How does a binder hold a small patch of hydrocarbon hemmed in by charged and polar groups? On this target, a DUF1904 domain-containing protein from Mesoplasma, it has to cover leucine side chains while finding partners for the acids and amides around them.

The target sequence is: MPILKFNGTTEEKVKEYSKKINEIADLIVSKPEAILMMVNNNNIFVAKNTNKRIYVEVDWLKRSEESRVLLVQHLTNFFGNQGVNVSVKFTEINNDLYVNNEKRG

The starting binder, a 91-residue miniprotein, is: LSEPERMYEEALRLLREHFEDPGEARRLSVKIRRAVAEGKRRGSSKAMAEGMRVVMMAKVRLSQRAKSPEVKDKVMKFVVRVRRLVRRLAQ

This is the structural model for those sequences.
């Protein structure tokens, strides 16, 4: 289950992005229903930067470099516009996932 | 034309339309043509998959250079189709 955690953007914008779920699923080799999108209500501060920043954390079972590169490009295309910095960080998680008391990993 | 061959031709057209460096476009075109020819000669789905991966990565590079949201979306939709095909050819 890939988990996309969005910082520095709005629920409205993430809902709009989620309309592309079938593209995302194909790019990262996942079922659309297995992709979780979370929106954090937080503020991003960078002391010496005037550009708006969006920070996306991706937790997933390790996938290919191609999947990583394609997802970063897809996110940057959608969220990146004039003056907006899109940062994406990947963290490999293990498969110790439980859903409704069943191990899914 | 087969689906990989149609996607190959579409990729070449988009390279000509969107790459400003003709030398780079020629080098990528040569790599693509060799990979497709090798796959056809050997009947190897692995060789065809390699050629389509080169196409996919060239399109990602074009997307980085495109300023128009419409061009970026068009390139990304093509990349999605190629990725789907590459996965099938590699199985």
């Amino acid at each position: 289950m890939p988990i996309l955690k969005f910082n520095g953007t709005t629920e409205e914008k993430v809902k709009e992005y989620s309309k592309k779920i079938n593209e995302i699923a194909d790019l990262i080799v996942s079922k659309p229903e297995a992709i979780l999108m979370m929106v954090n209500n937080n503020n991003i501060f960078v002391a010496k930067n005037t550009n708006k920043r969006i920070y996306v954390e991706v937790d997933w079972l390790k996938r290919s470099e191609e999947s990583r590169v394609l997802l970063v490009q897809h996110l940057t295309n959608f969220f990146g516009n004039q003056g907006v910095n899109v940062s994406v960080k990947f963290t490999e998680i293990n498969n110790d996932l439980y859903v409704n008391n069943e191990k899914r990993g | 034309l087969s689906e990989p061959e149609r996607m190959y031709e579409e990729a070449l057209r988009l390279l000509r339309e969107h790459f400003e460096d003709p030398g780079e476009a020629r080098r990528l075109s040569v790599k693509i043509r060799r990979a497709v020819a090798e796959g056809k000669r050997r009947g190897s789905s692995k060789a065809m998959a390699e050629g389509m991966r080169v196409v996919m990565m060239a399109k990602v590079r074009l997307s980085q250079r495109a300023k128009s949201p419409e061009v970026k979306d068009k390139v990304m939709k093509f990349v999605v189709r190629v990725r789907r095909l590459v996965r099938r050819l590699a199985q």

Every structure and binding effect described here is computed, and none is measured.

The site spans two helical stretches of the target. One presents Lys20, Glu23, Asp26 and Leu27, with Val29 in the loop beyond. The other presents Glu66, Ser67, Val69, Leu70, Gln73, His74 and Asn77. The binder meets them with its third helix, including Arg53, Met56, Val60, Ser63 and Gln64, and its fourth, including Asp73, Met76, Val80, Arg83 and Arg84.

Each candidate carries one or two replacements in the binder and is compared with the reference, the best design so far. That is initially the starting binder.

## Positions 63 and 76

What happens on changing serine 63 to histidine and methionine 76 to phenylalanine? The pair is predicted to be deleterious. In the reference, Ser63 hydrogen bonds to the target's Asn77, and Met76 rests against its Leu27, Gln73 and His74. Two rigid rings may be hard to accommodate there, but the candidate has no reliable pose, and their effects cannot be separated.

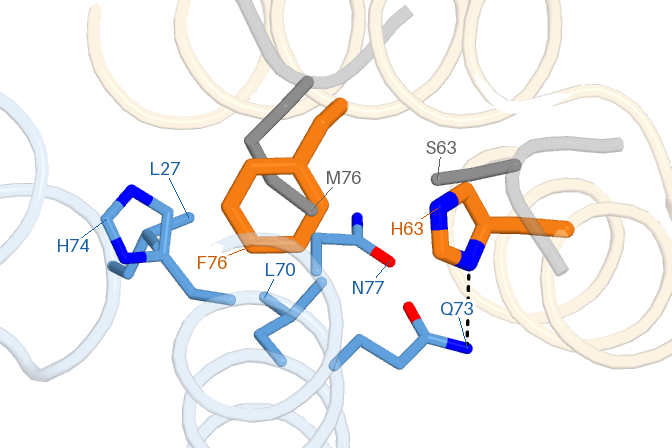
Serine 63 to histidine and methionine 76 to phenylalanine near target Leu27, Gln73 and Asn77, with old side chains gray, new ones orange and target residues blue. These views use one predicted model apiece and draw its polar contacts as dashes; only those that persist from model to model count as bonds in the text.

## Position 64

How does glutamine 64 to serine, on the third helix, compare? It is predicted to be neutral, and the reference stays. Gln64 hydrogen bonds to the target's Gln73, which the shorter serine hardly reaches. That bond seems to be worth little, perhaps because water serves these amides equally well.

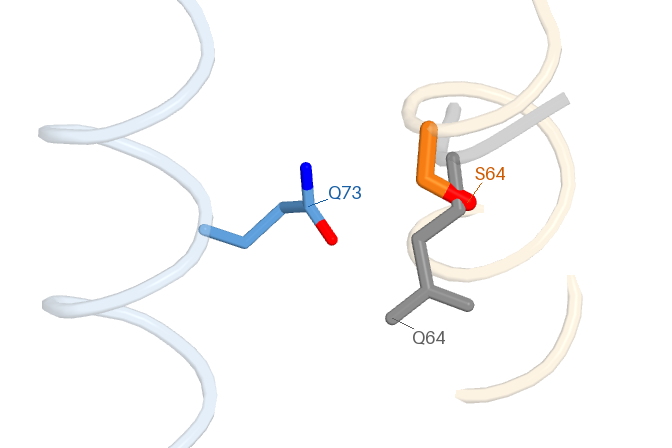
Glutamine 64 to serine beside target Gln73.

## Positions 83 and 87

What about arginine 83 to glutamine with arginine 87 to histidine? This candidate ranks worse. Arg83 forms a salt bridge with the target's Glu66, hydrogen bonds to Ser67 and the backbone of Leu27, and lies against Leu70. Arg87 leans on the target's Val29. Both replacements give up reach and positive charge, a plausible cost, though the new pose is too uncertain to show which contacts survive.

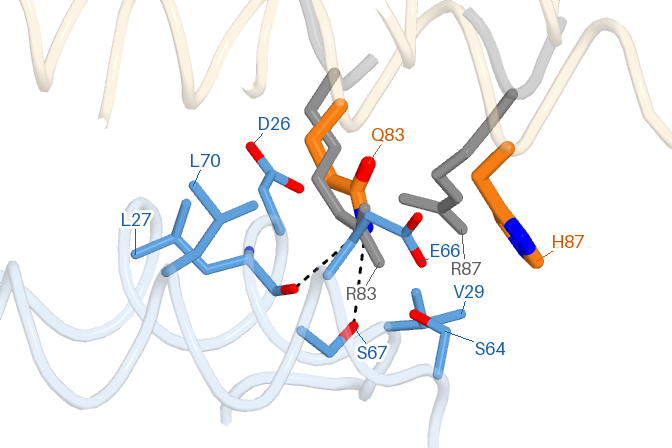
Arginine 83 to glutamine and arginine 87 to histidine near target Leu27, Val29, Glu66, Ser67 and Leu70.

## Position 76

Where does methionine 76 to threonine rank? It scores below the reference. Methionine's long, flexible chain spans the target's Leu27, Gln73 and His74, whereas threonine is short, branched and polar. It probably cannot fill the same space, although no dependable pose confirms this.

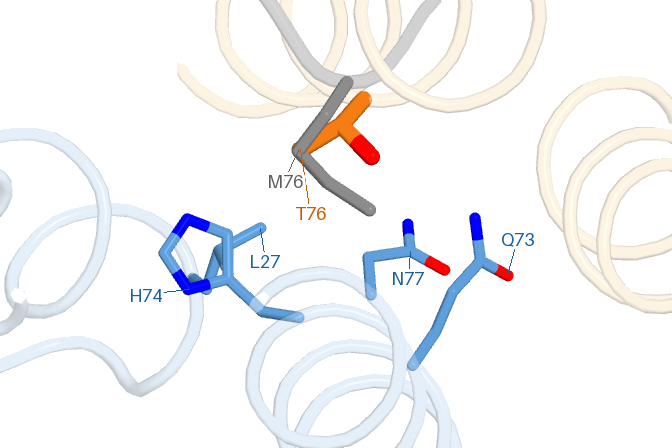
Methionine 76 to threonine near target Leu27, Gln73, His74 and Asn77.

## Positions 76 and 87

And methionine 76 to serine, together with arginine 87 to tyrosine? These are expected to reduce affinity greatly. Serine removes most of the side chain that meets the target's Leu27, Gln73 and His74, while tyrosine exchanges the flexible cation beside its Val29 for a ring. The pose is again uncertain, and the loss belongs to the pair.

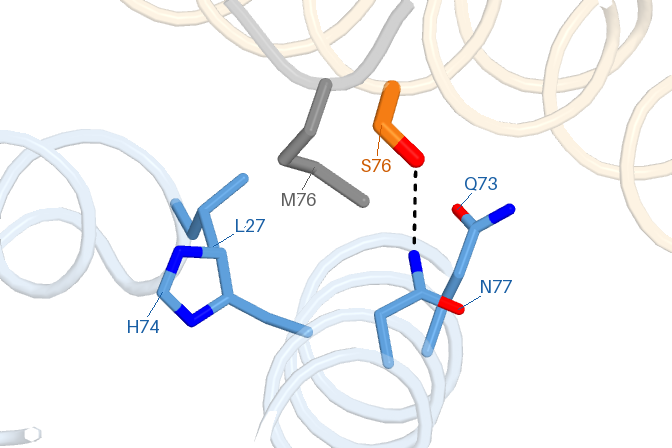
Methionine 76 to serine near target Leu27, Gln73, His74 and Asn77.

## Positions 60 and 80

What follows from valine 60 to histidine and valine 80 to histidine? The candidate ranks far worse. Val60 sits against the target's Gln73, and Val80 against its Glu23, Asp26 and Leu27. Larger, polar rings may crowd places that suit compact hydrocarbon, but there is no trustworthy pose in which to check.

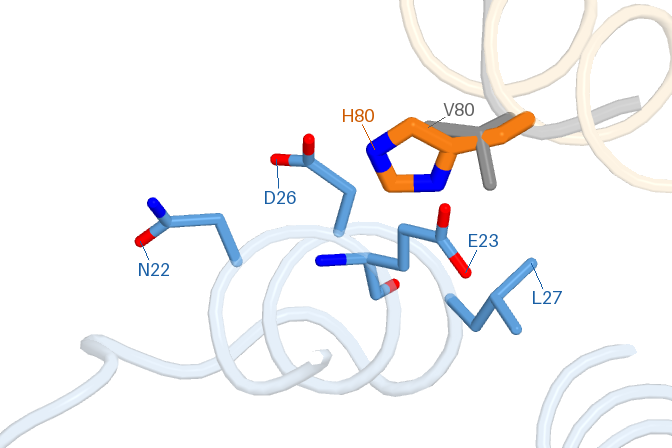
Valine 80 to histidine, laid onto the reference pose, near target Glu23, Asp26 and Leu27.

## Positions 19 and 74

How do phenylalanine 19 to methionine, in a loop, and lysine 74 to leucine, on the fourth helix, fare? Together they are predicted to be strongly beneficial, and this candidate becomes the reference. Neither position makes steady contact with the target, before or after, and the binder's Gln64 even loses its hydrogen bond to target Gln73. The contacts do not explain the gain. Better packing within the binder is possible, but neither replacement can take the credit alone.

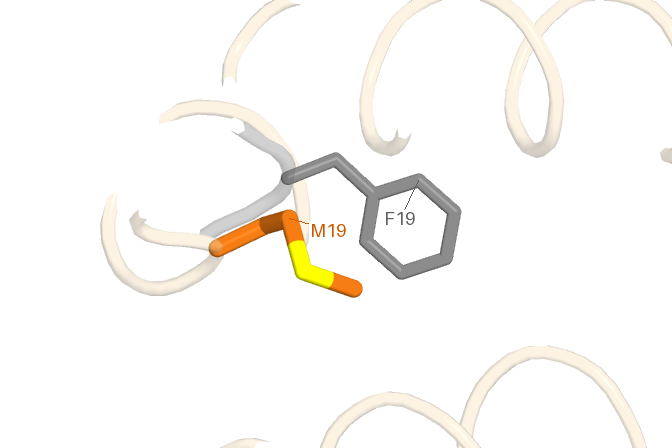
Phenylalanine 19 to methionine, with no target residue close enough to draw.

## Position 79

What does valine 79 to threonine do on the fourth helix? It scores far below the new reference. Val79 now only grazes the target's Leu27 and Leu70, and threonine grazes just Leu70. The binder's Val60 and Ser63 gain contacts with target Val69 and Gln73 without rescuing the candidate. Threonine has nearly valine's shape, so the likely cost is a hydroxyl in hydrophobic surroundings.

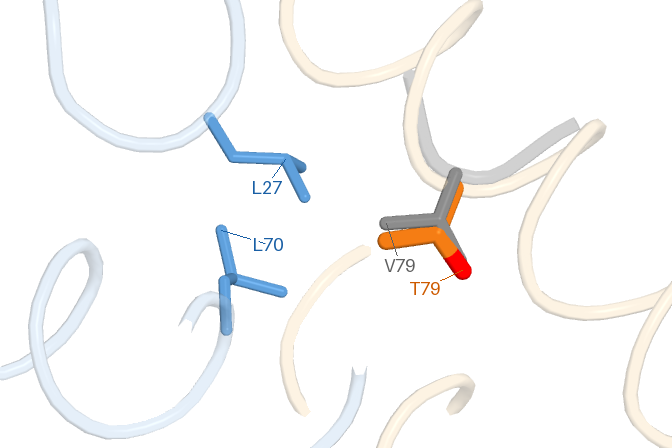
Valine 79 to threonine near target Leu27 and Leu70.

## Position 59

Does lysine 59 to methionine, on the third helix, make a difference? It is expected to enhance affinity, and it joins the previous two accepted replacements in the reference. Neither side chain touches the target consistently. Elsewhere, the binder's Arg83 gains packing against target Glu66, while its Met57 leaves target Val69. An uncharged chain may help settle the helices, though these small shifts do not establish a cause.

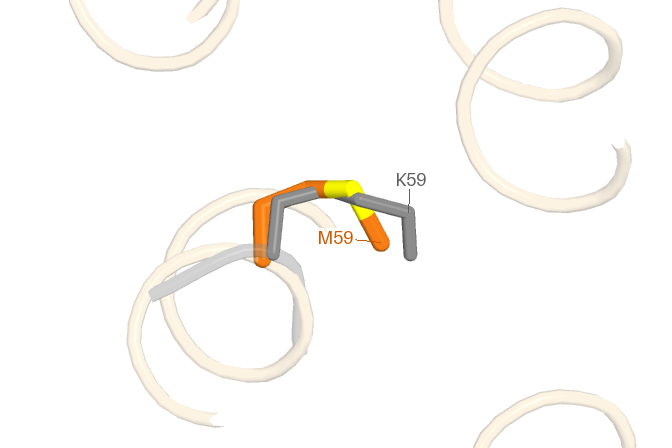
Lysine 59 to methionine, with no target residue near enough to be shown.

## Positions 72 and 73

What comes of lysine 72 to glycine with aspartate 73 to alanine? The combination is predicted to be strongly deleterious. Lys72 lies against the target's Asn77, and Asp73 forms a salt bridge with its Lys20, despite the like charge of nearby Glu23. Glycine makes a backbone hydrogen bond to Asn77, but alanine only brushes that residue and cannot pair with Lys20. The lost bridge and a helix loosened by glycine could both contribute.

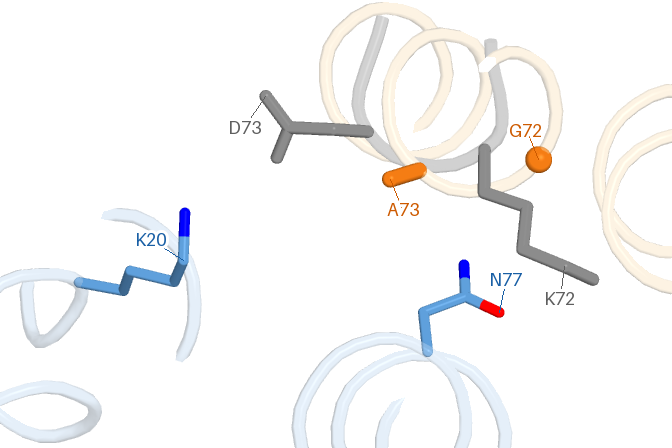
Lysine 72 to glycine and aspartate 73 to alanine near target Lys20 and Asn77.

## Position 63

How does serine 63 to phenylalanine turn out? It ranks far worse. The ring packs against the target's Gln73 and Asn77 but cannot supply serine's hydrogen bond to Asn77. Other contacts shift too: the binder's Asp73 bonds to Asn77 and loses target Lys20, and its Lys72 leaves Asn77. Bulk here seems to disturb the polar network, which would also fit the earlier candidate with histidine at this position.

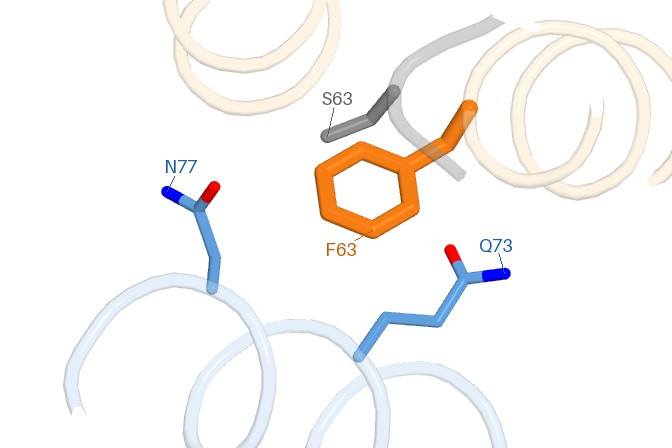
Serine 63 to phenylalanine beside target Gln73 and Asn77.

## Positions 64 and 84

What is the effect of glutamine 64 to leucine plus arginine 84 to asparagine? A large reduction in affinity is expected. Leucine makes fuller contact with the target's Gln73 than glutamine does. Asparagine still touches the target's Asp26, but a hydrogen bond takes the place of arginine's salt bridge. The binder's Met56 and Val60 also lose their contacts with target Leu70 and Gln73. The missing charge is a reasonable suspect, though it is never tested alone.

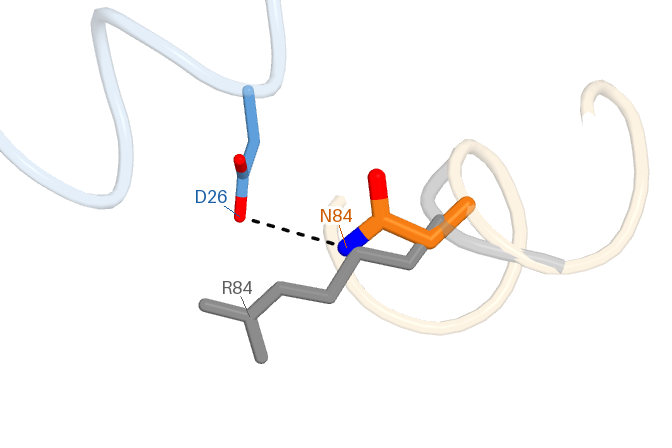
Arginine 84 to asparagine beside target Asp26.

## Positions 80 and 83

Now, what about valine 80 to methionine and arginine 83 to tyrosine? This candidate scores far below the reference. Methionine meets the same target residues as valine: Glu23, Asp26 and Leu27. Tyrosine preserves the hydrogen bonds to the target's Ser67 and Leu27 backbone and the contact with Leu70, but loses Glu66 and its salt bridge. With so much retained, charge may be what is missing, although the longer chain at 80 could also be costly.

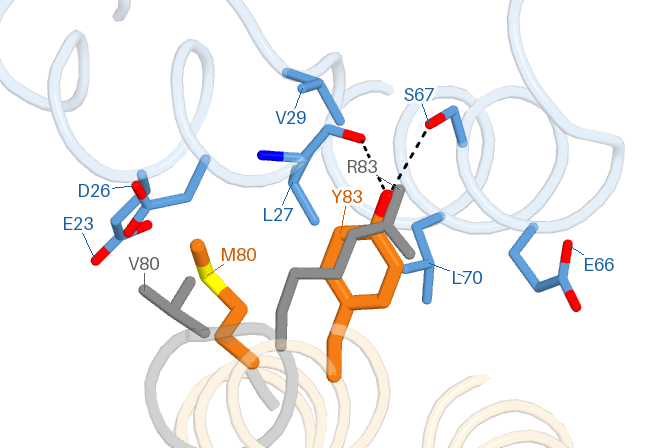
Valine 80 to methionine and arginine 83 to tyrosine near target Glu23, Asp26, Leu27, Glu66, Ser67 and Leu70.

## Position 64 again

How does glutamine 64 to methionine fare? It ranks about level with the reference, which is retained. Both side chains only skim the target's Gln73, and a contact between binder Met57 and target Val69 returns without evident benefit. Taken with the serine result, this suggests a tolerant position at the edge of the interface.

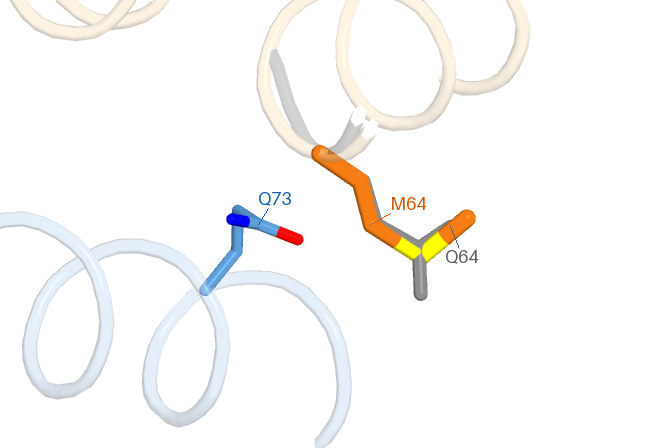
Glutamine 64 to methionine beside target Gln73.

## Position 79 again

What if the replacement is valine 79 to alanine? It is predicted to be deleterious. Valine's light contacts with the target's Leu27 and Leu70 vanish, and the binder's Arg83 stops packing against target Glu66. Alanine and threonine both fall short of valine, so this position appears to need both volume and nonpolar character, perhaps to support its neighbors.

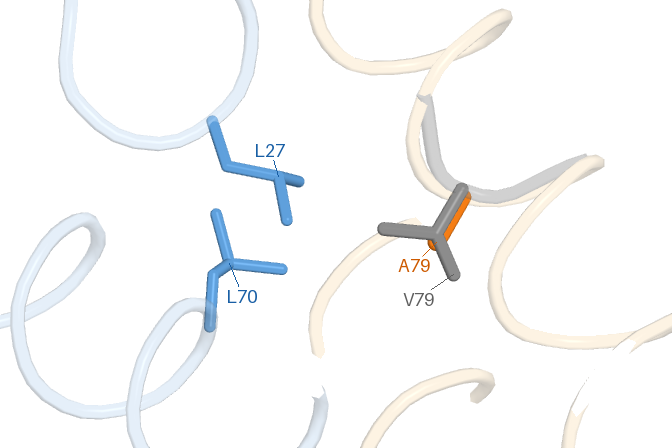
Valine 79 to alanine near target Leu27 and Leu70.

## Position 76 again

What does methionine 76 to phenylalanine do on its own? The candidate ranks worse. In this reference Met76 packs only against the target's Gln73, while the ring reaches Leu27 and His74 as well. Touching more residues need not mean fitting better. Since threonine also scores below methionine, the position seems to favor a long chain that can bend to the surface.

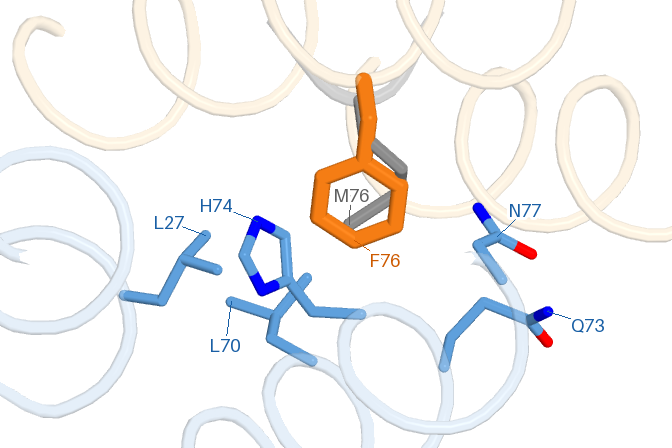
Methionine 76 to phenylalanine among target Leu27, Leu70, Gln73, His74 and Asn77.

## Positions 53 and 60

Where do arginine 53 to asparagine and valine 60 to glycine leave the binder? They are expected to reduce affinity sharply. Asparagine offers the target's Glu66 a hydrogen bond in place of a salt bridge, and the binder's Met56 and Arg83 stop packing against that glutamate. Glycine retains little of valine's contact with target Gln73 and may destabilize the third helix. Either replacement could account for the drop.

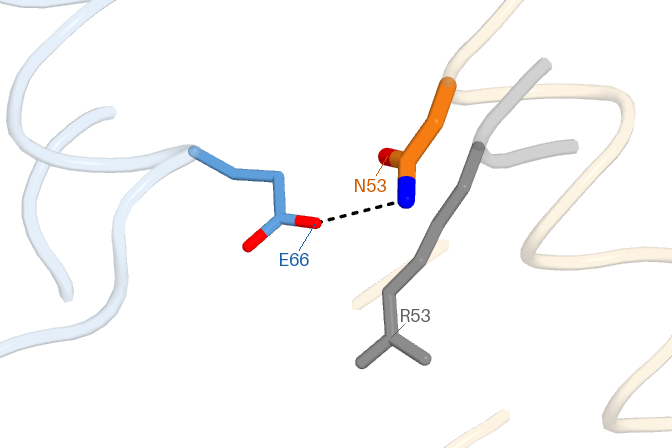
Arginine 53 to asparagine beside target Glu66.

## Position 73

What results from aspartate 73 to proline? It scores far below the reference. The salt bridge to the target's Lys20 disappears, proline finds no lasting target contact, and the binder's Lys72 leaves target Asn77. Proline also lacks the backbone NH used in helical hydrogen bonding, so distortion may add to the cost of the lost charge.

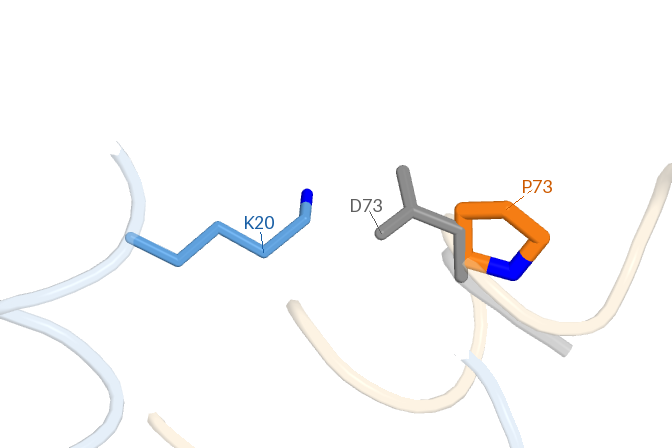
Aspartate 73 to proline near target Lys20.

## What the target wants

The best design carries phenylalanine 19 to methionine, lysine 59 to methionine and lysine 74 to leucine. It ranks far better than the starting binder, and its interface is predicted with confidence.

Its sequence is: LSEPERMYEEALRLLREHMEDPGEARRLSVKIRRAVAEGKRRGSSKAMAEGMRVVMMAMVRLSQRAKSPEVKDLVMKFVVRVRRLVRRLAQ

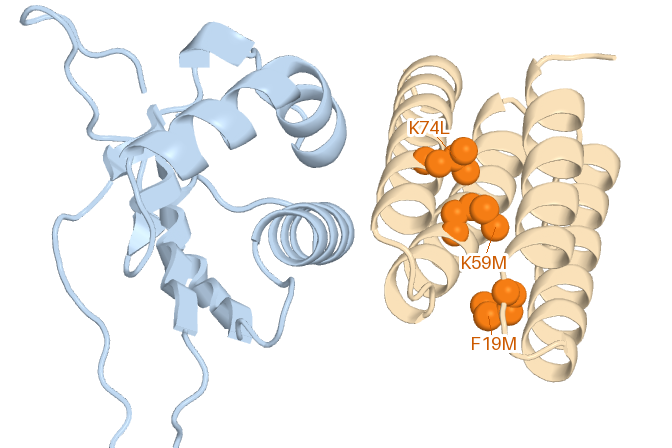
The whole final complex, with the target pale blue, the binder pale orange and the side chains that differ from the start as orange spheres.

All three retained replacements lack steady target contact, so the predictions favor keeping the original binding face and refining the binder around it. On that face they favor nonpolar side chains of the original size: flexible methionine at binder position 76, and compact valines at 60, 79 and 80.

Around these, the predictions favor complementary charges. The binder's Arg53 and Arg83 pair with target Glu66, its Arg84 with target Asp26, and its Asp73 with target Lys20. A small hydrogen-bonding residue at 63 suits the target's Asn77, while position 64 accepts serine or methionine. The evidence for the arginines and for valines 60 and 80 comes only from paired replacements, so their individual worth is less certain.

The predictions argue against rings at 63 and 76, shorter chains at 76, a smaller or polar residue at 79, neutral substitutes for the salt-bridging residues, and glycine or proline in the contacting helices.